# Nanobody mutations against the molybdopterin synthase sulfur carrier subunit

Target, a bacterial molybdopterin synthase sulfur carrier subunit: MTVCVLIFAHLKSVLGADALTLSQPEGATVRDLLHQLQEVYPALTPWLESTRVAVNREYATLDTLLHHGDEVALIPPVSGG

Starting nanobody (VHH): DVQLQASGGGSVQAGGSLRLSCVASQNDSYISAMGWYRQVPGSQRERVALIDQVHPEYAGSVEGRFTISRDNAKNSIYLQMNNLKPEDSAVYYCRAFASGSYWGQGTQVTVSS

Here is the predicted structure of the unmutated complex.
Amino acid sequence: MTVCVLIFAHLKSVLGADALTLSQPEGATVRDLLHQLQEVYPALTPWLESTRVAVNREYATLDTLLHHGDEVALIPPVSGG
Amino acid sequence: DVQLQASGGGSVQAGGSLRLSCVASQNDSYISAMGWYRQVPGSQRERVALIDQVHPEYAGSVEGRFTISRDNAKNSIYLQMNNLKPEDSAVYYCRAFASGSYWGQGTQVTVSS
Repeated sequence: MTVCVLIFAHLKSVLGADALTLSQPEGATVRDLLHQLQEVYPALTPWLESTRVAVNREYATLDTLLHHGDEVALIPPVSGG
Repeated sequence: DVQLQASGGGSVQAGGSLRLSCVASQNDSYISAMGWYRQVPGSQRERVALIDQVHPEYAGSVEGRFTISRDNAKNSIYLQMNNLKPEDSAVYYCRAFASGSYWGQGTQVTVSS
């Protein structure tokens, strides 16, 4: 299955992209997806601990199951200006 | 599943060049990224280059000397290795990130001083 990972805020600068398509095995969770992201993009690792995750516009937990075509948003904390 | 066939290793004098190839023979998996890793005996595999949907990335030790490229029509990636040094001697592995992580068989690169 594949999911679309939406990249926001300073994570766009870290990755140079605003969206990624990633493959996951059936039954994969948000935790599994974040693990794969760290494997593929180690530069994300310092930022992921503070990043909130939403699946299809709803805040998710690490145990949330993913399905084909899901939109997974990586929402880092906002800093004051 | 993804099957990977790496080739192009060999022996070269320091300052020389080699080009590695990796062909993915798969059939039903979307490959989100591919990369080259290397390993010397007694050490962990280290990533030297990655290519995805955005742009290539390199380890600092090879930046400016190695270039990863992709040919989507042939489902292949390449590693052009220029200005080789004895410390680049290792077994080189290609890796694909799909529904799982898949490795090719290693190809030996040996750089003589």

The site on the target combined a strand (L20 to Q24), the helical residues L15, Q36, E39, V40 and P42, and the loop residues G16, A17, P25 and Y41. Numbering is sequential along each chain, not by an antibody scheme. All structures and changes in binding were computed, not measured. Each mutant was built on, and compared with, the best design so far.

Mutant 1. D52N changed a CDR2 aspartate that lay against target Y41 and hydrogen-bonded to it. Predicted binding was stronger, and the mutation was kept. The asparagine stayed against Y41 but bonded to the target backbone at V40, while the binder's R47 and A98 lost hydrogen bonds. An amide can donate to a backbone carbonyl, as a carboxylate cannot, which may explain the gain.

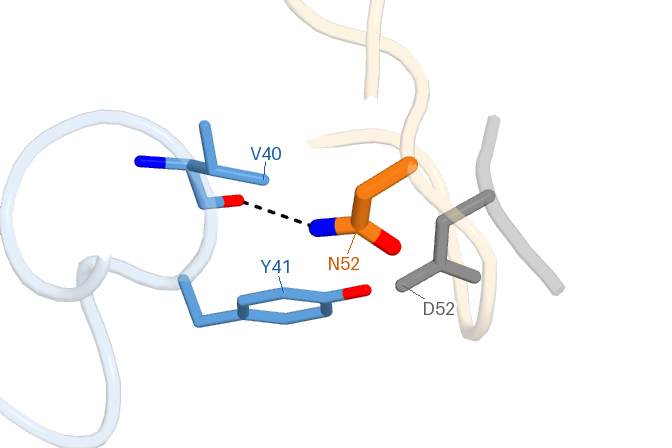
D52N beside target V40 and Y41, with the old side chain gray, the new one orange and the target's residues blue. These views use one predicted model apiece and draw its polar contacts as dashes; the text goes by what most predictions agree on, which may be fewer bonds.

Mutant 2. L50Y replaced a CDR2 leucine that rested on target V40. The modelled interaction got much weaker. The tyrosine reached target E39 as well as V40, so contact was not lacking; its rigid, polar-tipped ring probably suited this spot less than a compact aliphatic chain.

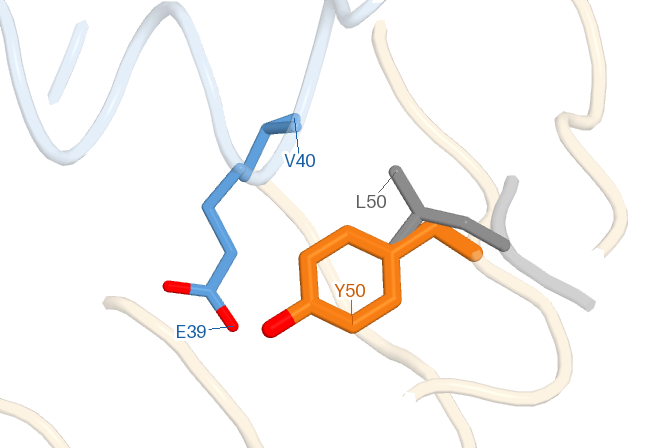
L50Y with target E39 and V40.

Mutant 3. F97W enlarged a CDR3 ring that lay across target E39 and V40. Computed binding went up, and W97 was carried forward. Tryptophan preserved that packing and added a hydrogen bond to E39. The likely advantage was its indole NH, a donor that phenylalanine lacks.

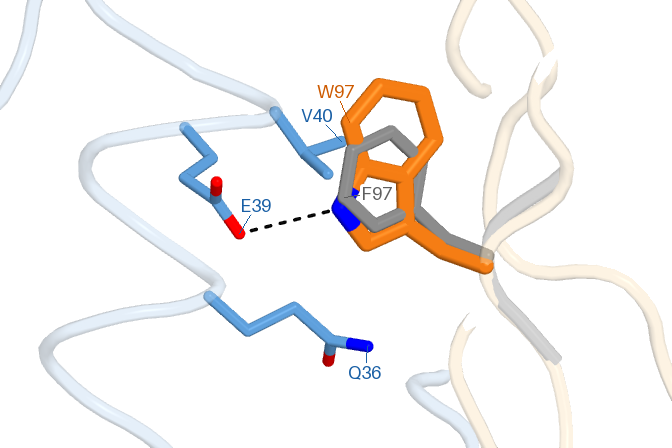
F97W with target Q36, E39 and V40.

Mutant 4. S32Q altered a CDR1 serine that touched target L22 and hydrogen-bonded to the backbone of S23. The predicted effect was negative. Glutamine made the same contacts, so the longer chain may have cost more to hold in place while offering nothing in return.

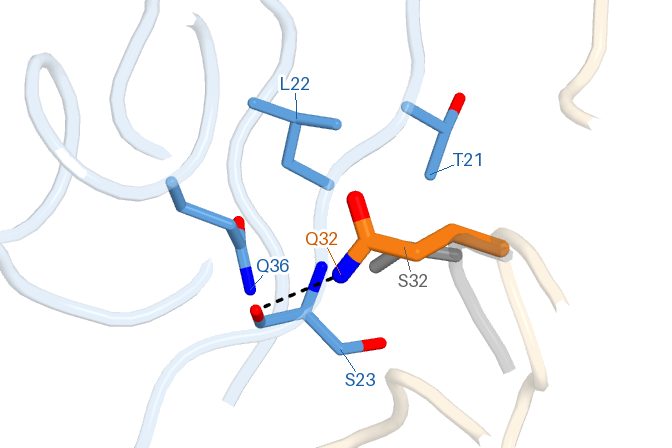
S32Q with target T21, L22, S23 and Q36.

Mutant 5. A33K put lysine in place of a CDR1 alanine that sat against target V40. It was predicted to be strongly deleterious. The complex could not be modelled reliably, leaving the new contacts unknown. Plausibly, a long charged chain had no room against the valine.

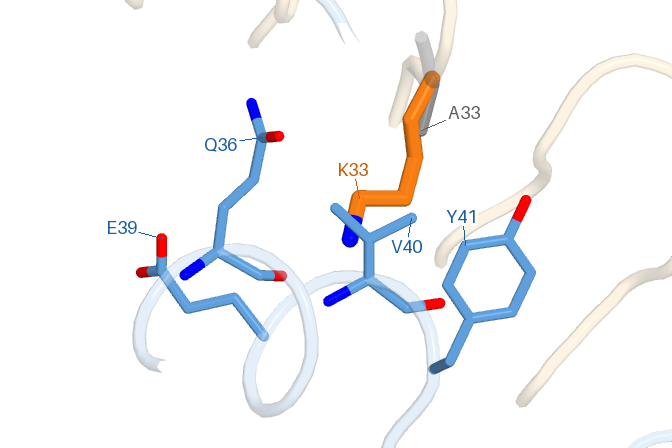
A33K overlaid on the earlier design's pose, with target Q36, E39, V40 and Y41.

Mutant 6. A98K changed a CDR3 alanine that only grazed target S23, Q24 and Q36. Predicted binding was weaker. Lysine stayed just as loosely associated with those residues, and the contacts did not explain the loss.

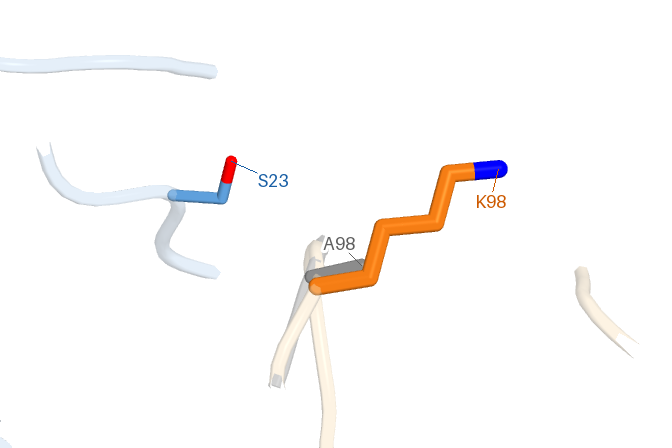
A98K next to target S23.

Mutant 7. S32R was paired with S99G. The binder's S32 had touched target L22 and bonded to the S23 backbone, while S99 in CDR3 brushed target S23, Q24 and P25. Computed binding went down sharply, and no dependable binding mode emerged. Arginine may have crowded the strand, or glycine loosened CDR3; the pair could not be separated.

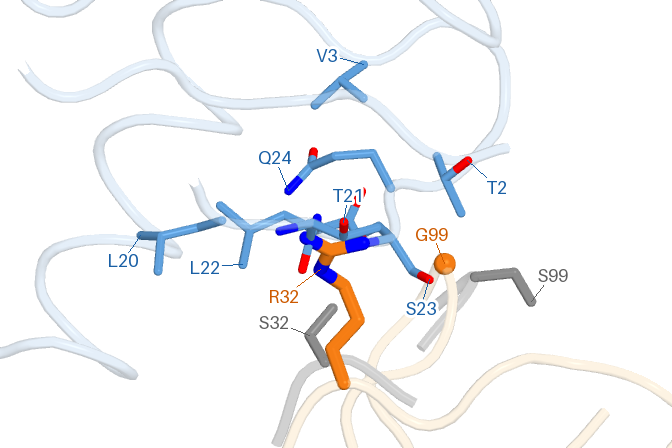
S32R and S99G overlaid on the earlier design's pose, with target T2, V3 and L20 to Q24.

Mutant 8. Y30Q replaced a CDR1 tyrosine that leaned on target T2 and T21 and made a backbone hydrogen bond with S23. The modelled interaction got weaker. Glutamine retained the bond and the T2 contact but left T21, suggesting that nonpolar packing on the strand was useful.

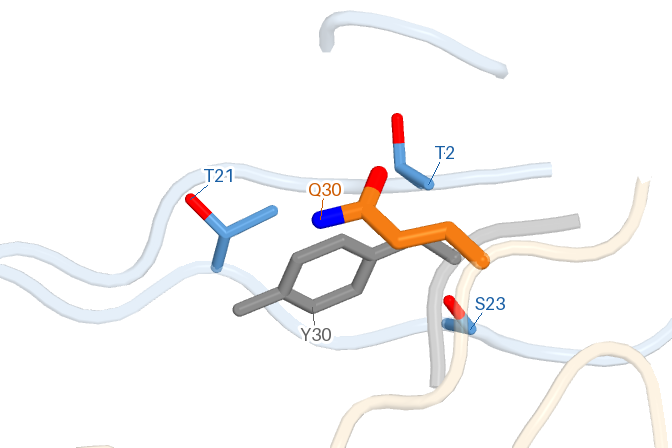
Y30Q with target T2, T21 and S23.

Mutant 9. Y30L and S32N came together in CDR1, where the tyrosine had covered target T2 and T21, the serine had touched L22, and both had bonded to S23. The predicted effect was positive, and this became the best design so far. Both bonds survived. The leucine settled on target T21 and L22, while the asparagine added packing on S23 and a hydrogen bond to Q36. Linking the target's strand and helix may have helped, though this mutant alone could not divide the credit.

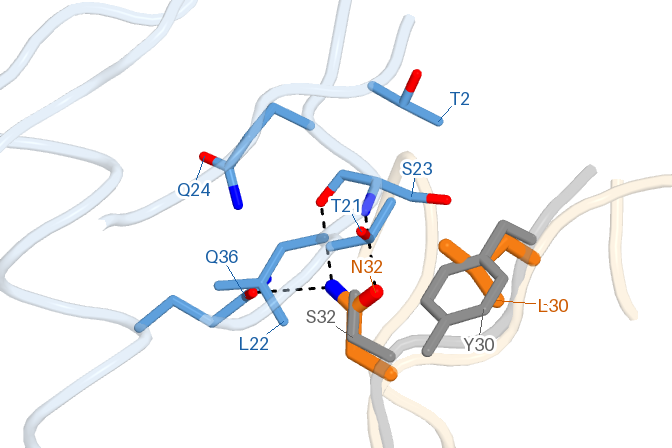
Y30L and S32N with target T2, T21 to Q24, and Q36.

Mutant 10. A98S added a hydroxyl to the alanine lying loosely by target S23, Q24 and Q36. It was predicted to be neutral, and alanine stayed. The serine was equally peripheral and apparently found no partner for its hydroxyl.

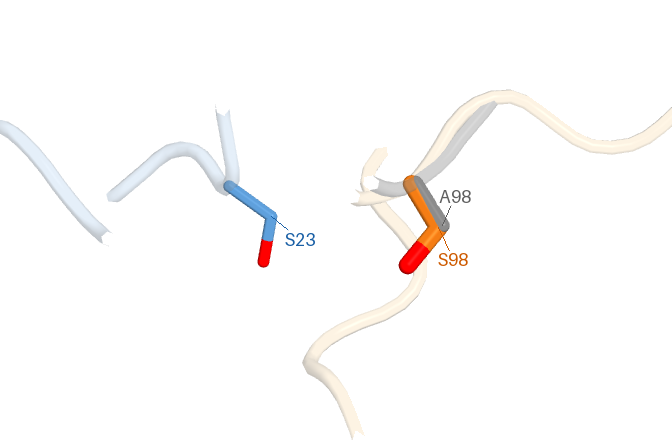
A98S next to target S23.

Mutant 11. L30Y and A98Y replaced the leucine on target T21 and L22 and the alanine near target S23, Q24 and Q36. Computed binding went down. The binder's Y30 held its backbone bond to S23 but lost the leucine's packing, and Y98 only skimmed the target. Either the lost packing or the bulk at 98 could have been responsible.

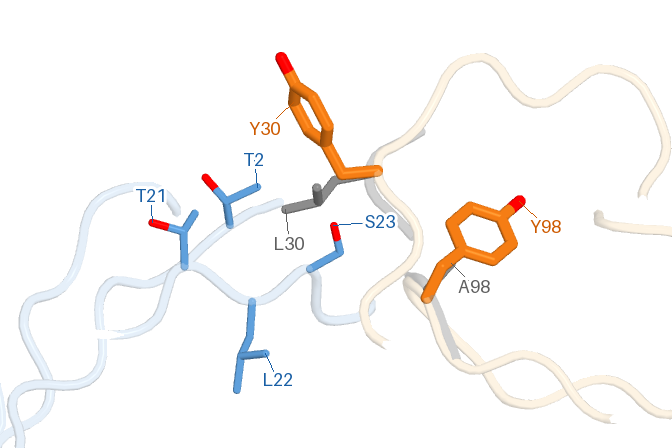
L30Y and A98Y with target T2, T21, L22 and S23.

Mutant 12. R95F removed the CDR3 arginine that formed a salt bridge with target E39. Predicted binding was far weaker. Phenylalanine made only glancing contact with target V40, and the interface shifted: the binder's N32 lost its bond to Q36, and N52 traded the V40 backbone for that of L15. The charge pair probably helped to fix the nanobody's position.

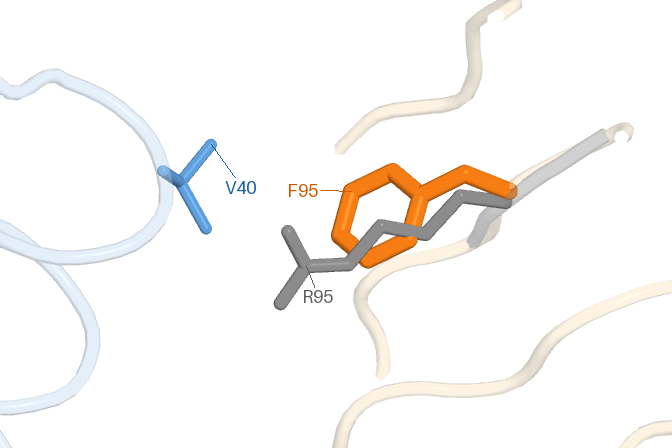
R95F near target V40, with the old binder overlaid on the new pose.

Mutant 13. L50I exchanged the leucine on target V40 for its isomer. Computed binding was essentially unchanged, and leucine was retained. Isoleucine also rested on V40, consistent with a position that accepted aliphatic chains of this size but not tyrosine.

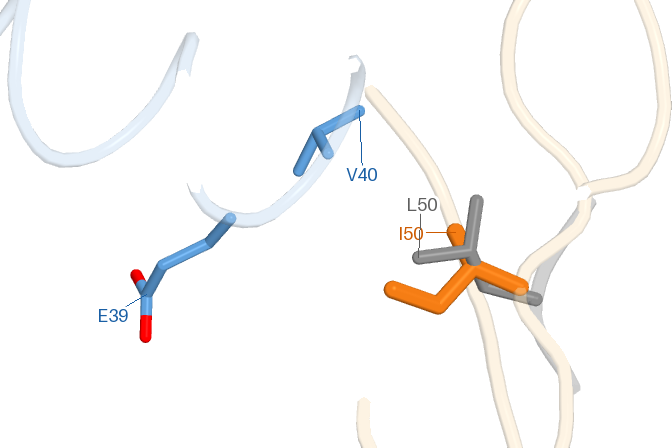
L50I with target E39 and V40.

Mutant 14. N32S reverted the asparagine that touched target L22 and S23 and bonded to the S23 backbone and Q36. The modelled interaction got weaker. Serine kept the L22 contact and the backbone bond but no longer engaged Q36, and the binder's L30 slipped off L22. This isolated a contribution from asparagine, probably through its reach to the helix.

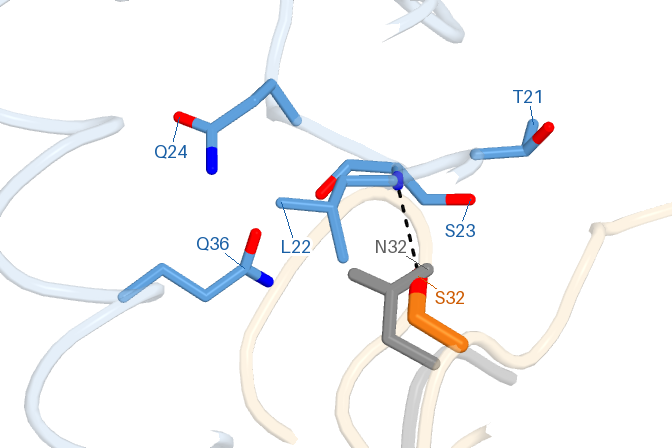
N32S with target T21 to Q24 and Q36.

Mutant 15. N32Q lengthened the amide bridging target S23 and Q36, and H55L replaced a CDR2 histidine in faint contact with target L15. The predicted effect was strongly negative. Glutamine missed Q36, L55 had no lasting contact, and the binder's L30 lost its hold on L22 and S23. A poor fit at 32 would agree with mutant 4, but H55L may have contributed.

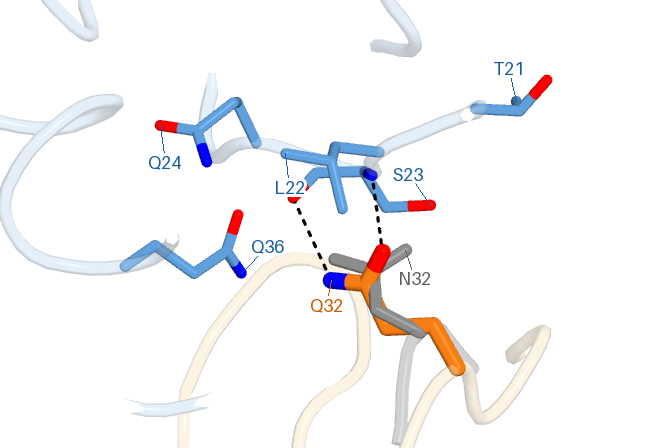
N32Q with target T21 to Q24 and Q36.

Mutant 16. L30Y and N52D restored starting residues in place of the leucine on target T21 and L22 and the asparagine bonded to the target's V40 backbone. Predicted binding was much weaker. The tyrosine touched T21 and S23 but not L22, and the aspartate bonded to target Y41 instead of V40. Mutant 1 suggested that N52D accounted for some of the loss; the share due to L30Y remained unknown.

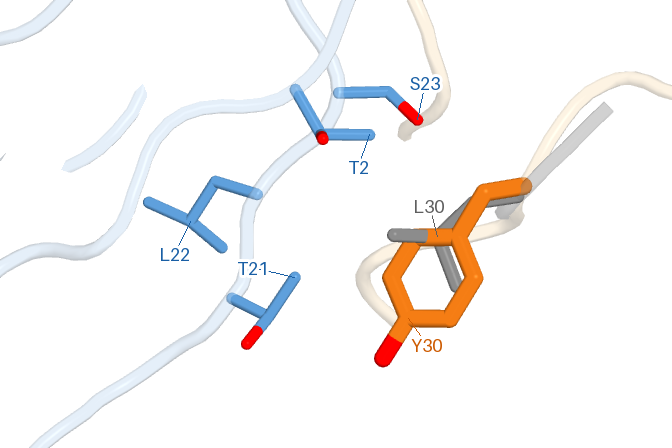
L30Y with target T2, T21, L22 and S23.

Mutant 17. N52Q added a methylene to the asparagine that lay on target Y41 and bonded to the V40 backbone. The mutation was predicted to be highly deleterious. Glutamine kept both interactions and also pressed on V40, so the contacts gave no clear explanation. The longer chain may have fitted only under strain.

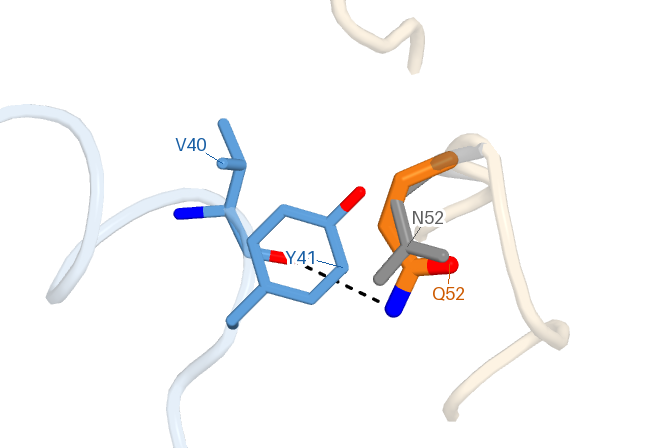
N52Q with target V40 and Y41.

The best design overall was mutant 9, carrying Y30L, S32N, D52N and F97W. Its predicted binding was far stronger than that of the starting nanobody, and its interface was modelled with confidence.

Final sequence: DVQLQASGGGSVQAGGSLRLSCVASQNDSLINAMGWYRQVPGSQRERVALINQVHPEYAGSVEGRFTISRDNAKNSIYLQMNNLKPEDSAVYYCRAWASGSYWGQGTQVTVSS

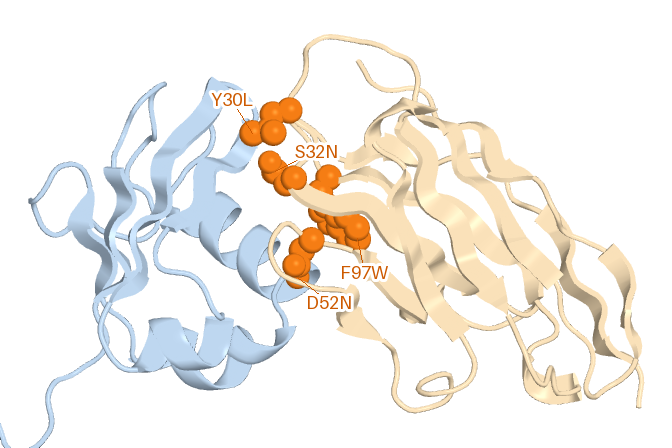
The final complex, with the target pale blue, the binder pale orange and the side chains that differ from the start as orange spheres.

On this target, the predictions favored a close fit around E39, V40 and Y41. Target E39 was best served by the binder's R95 for a salt bridge and W97 for packing with a hydrogen bond. Target V40 suited a small residue at binder position 33, leucine or isoleucine at 50, and asparagine at 52 to bond to its backbone. Along the target's strand, the predictions favored asparagine at binder position 32, linking S23 to Q36, together with leucine at 30, although the leucine's own benefit was never isolated. The binder's R47, Q53, V54 and E57 also made contacts but were not varied.

The predictions argued against removing the charge of R95, and against tyrosine at binder position 50, lysine at 33 or 98, aspartate at 52, and glutamine at 30, 32 or 52. At the peripheral position 98, alanine or serine sufficed. Length seemed to matter as much as chemistry: at both 32 and 52, the shorter amide was favored.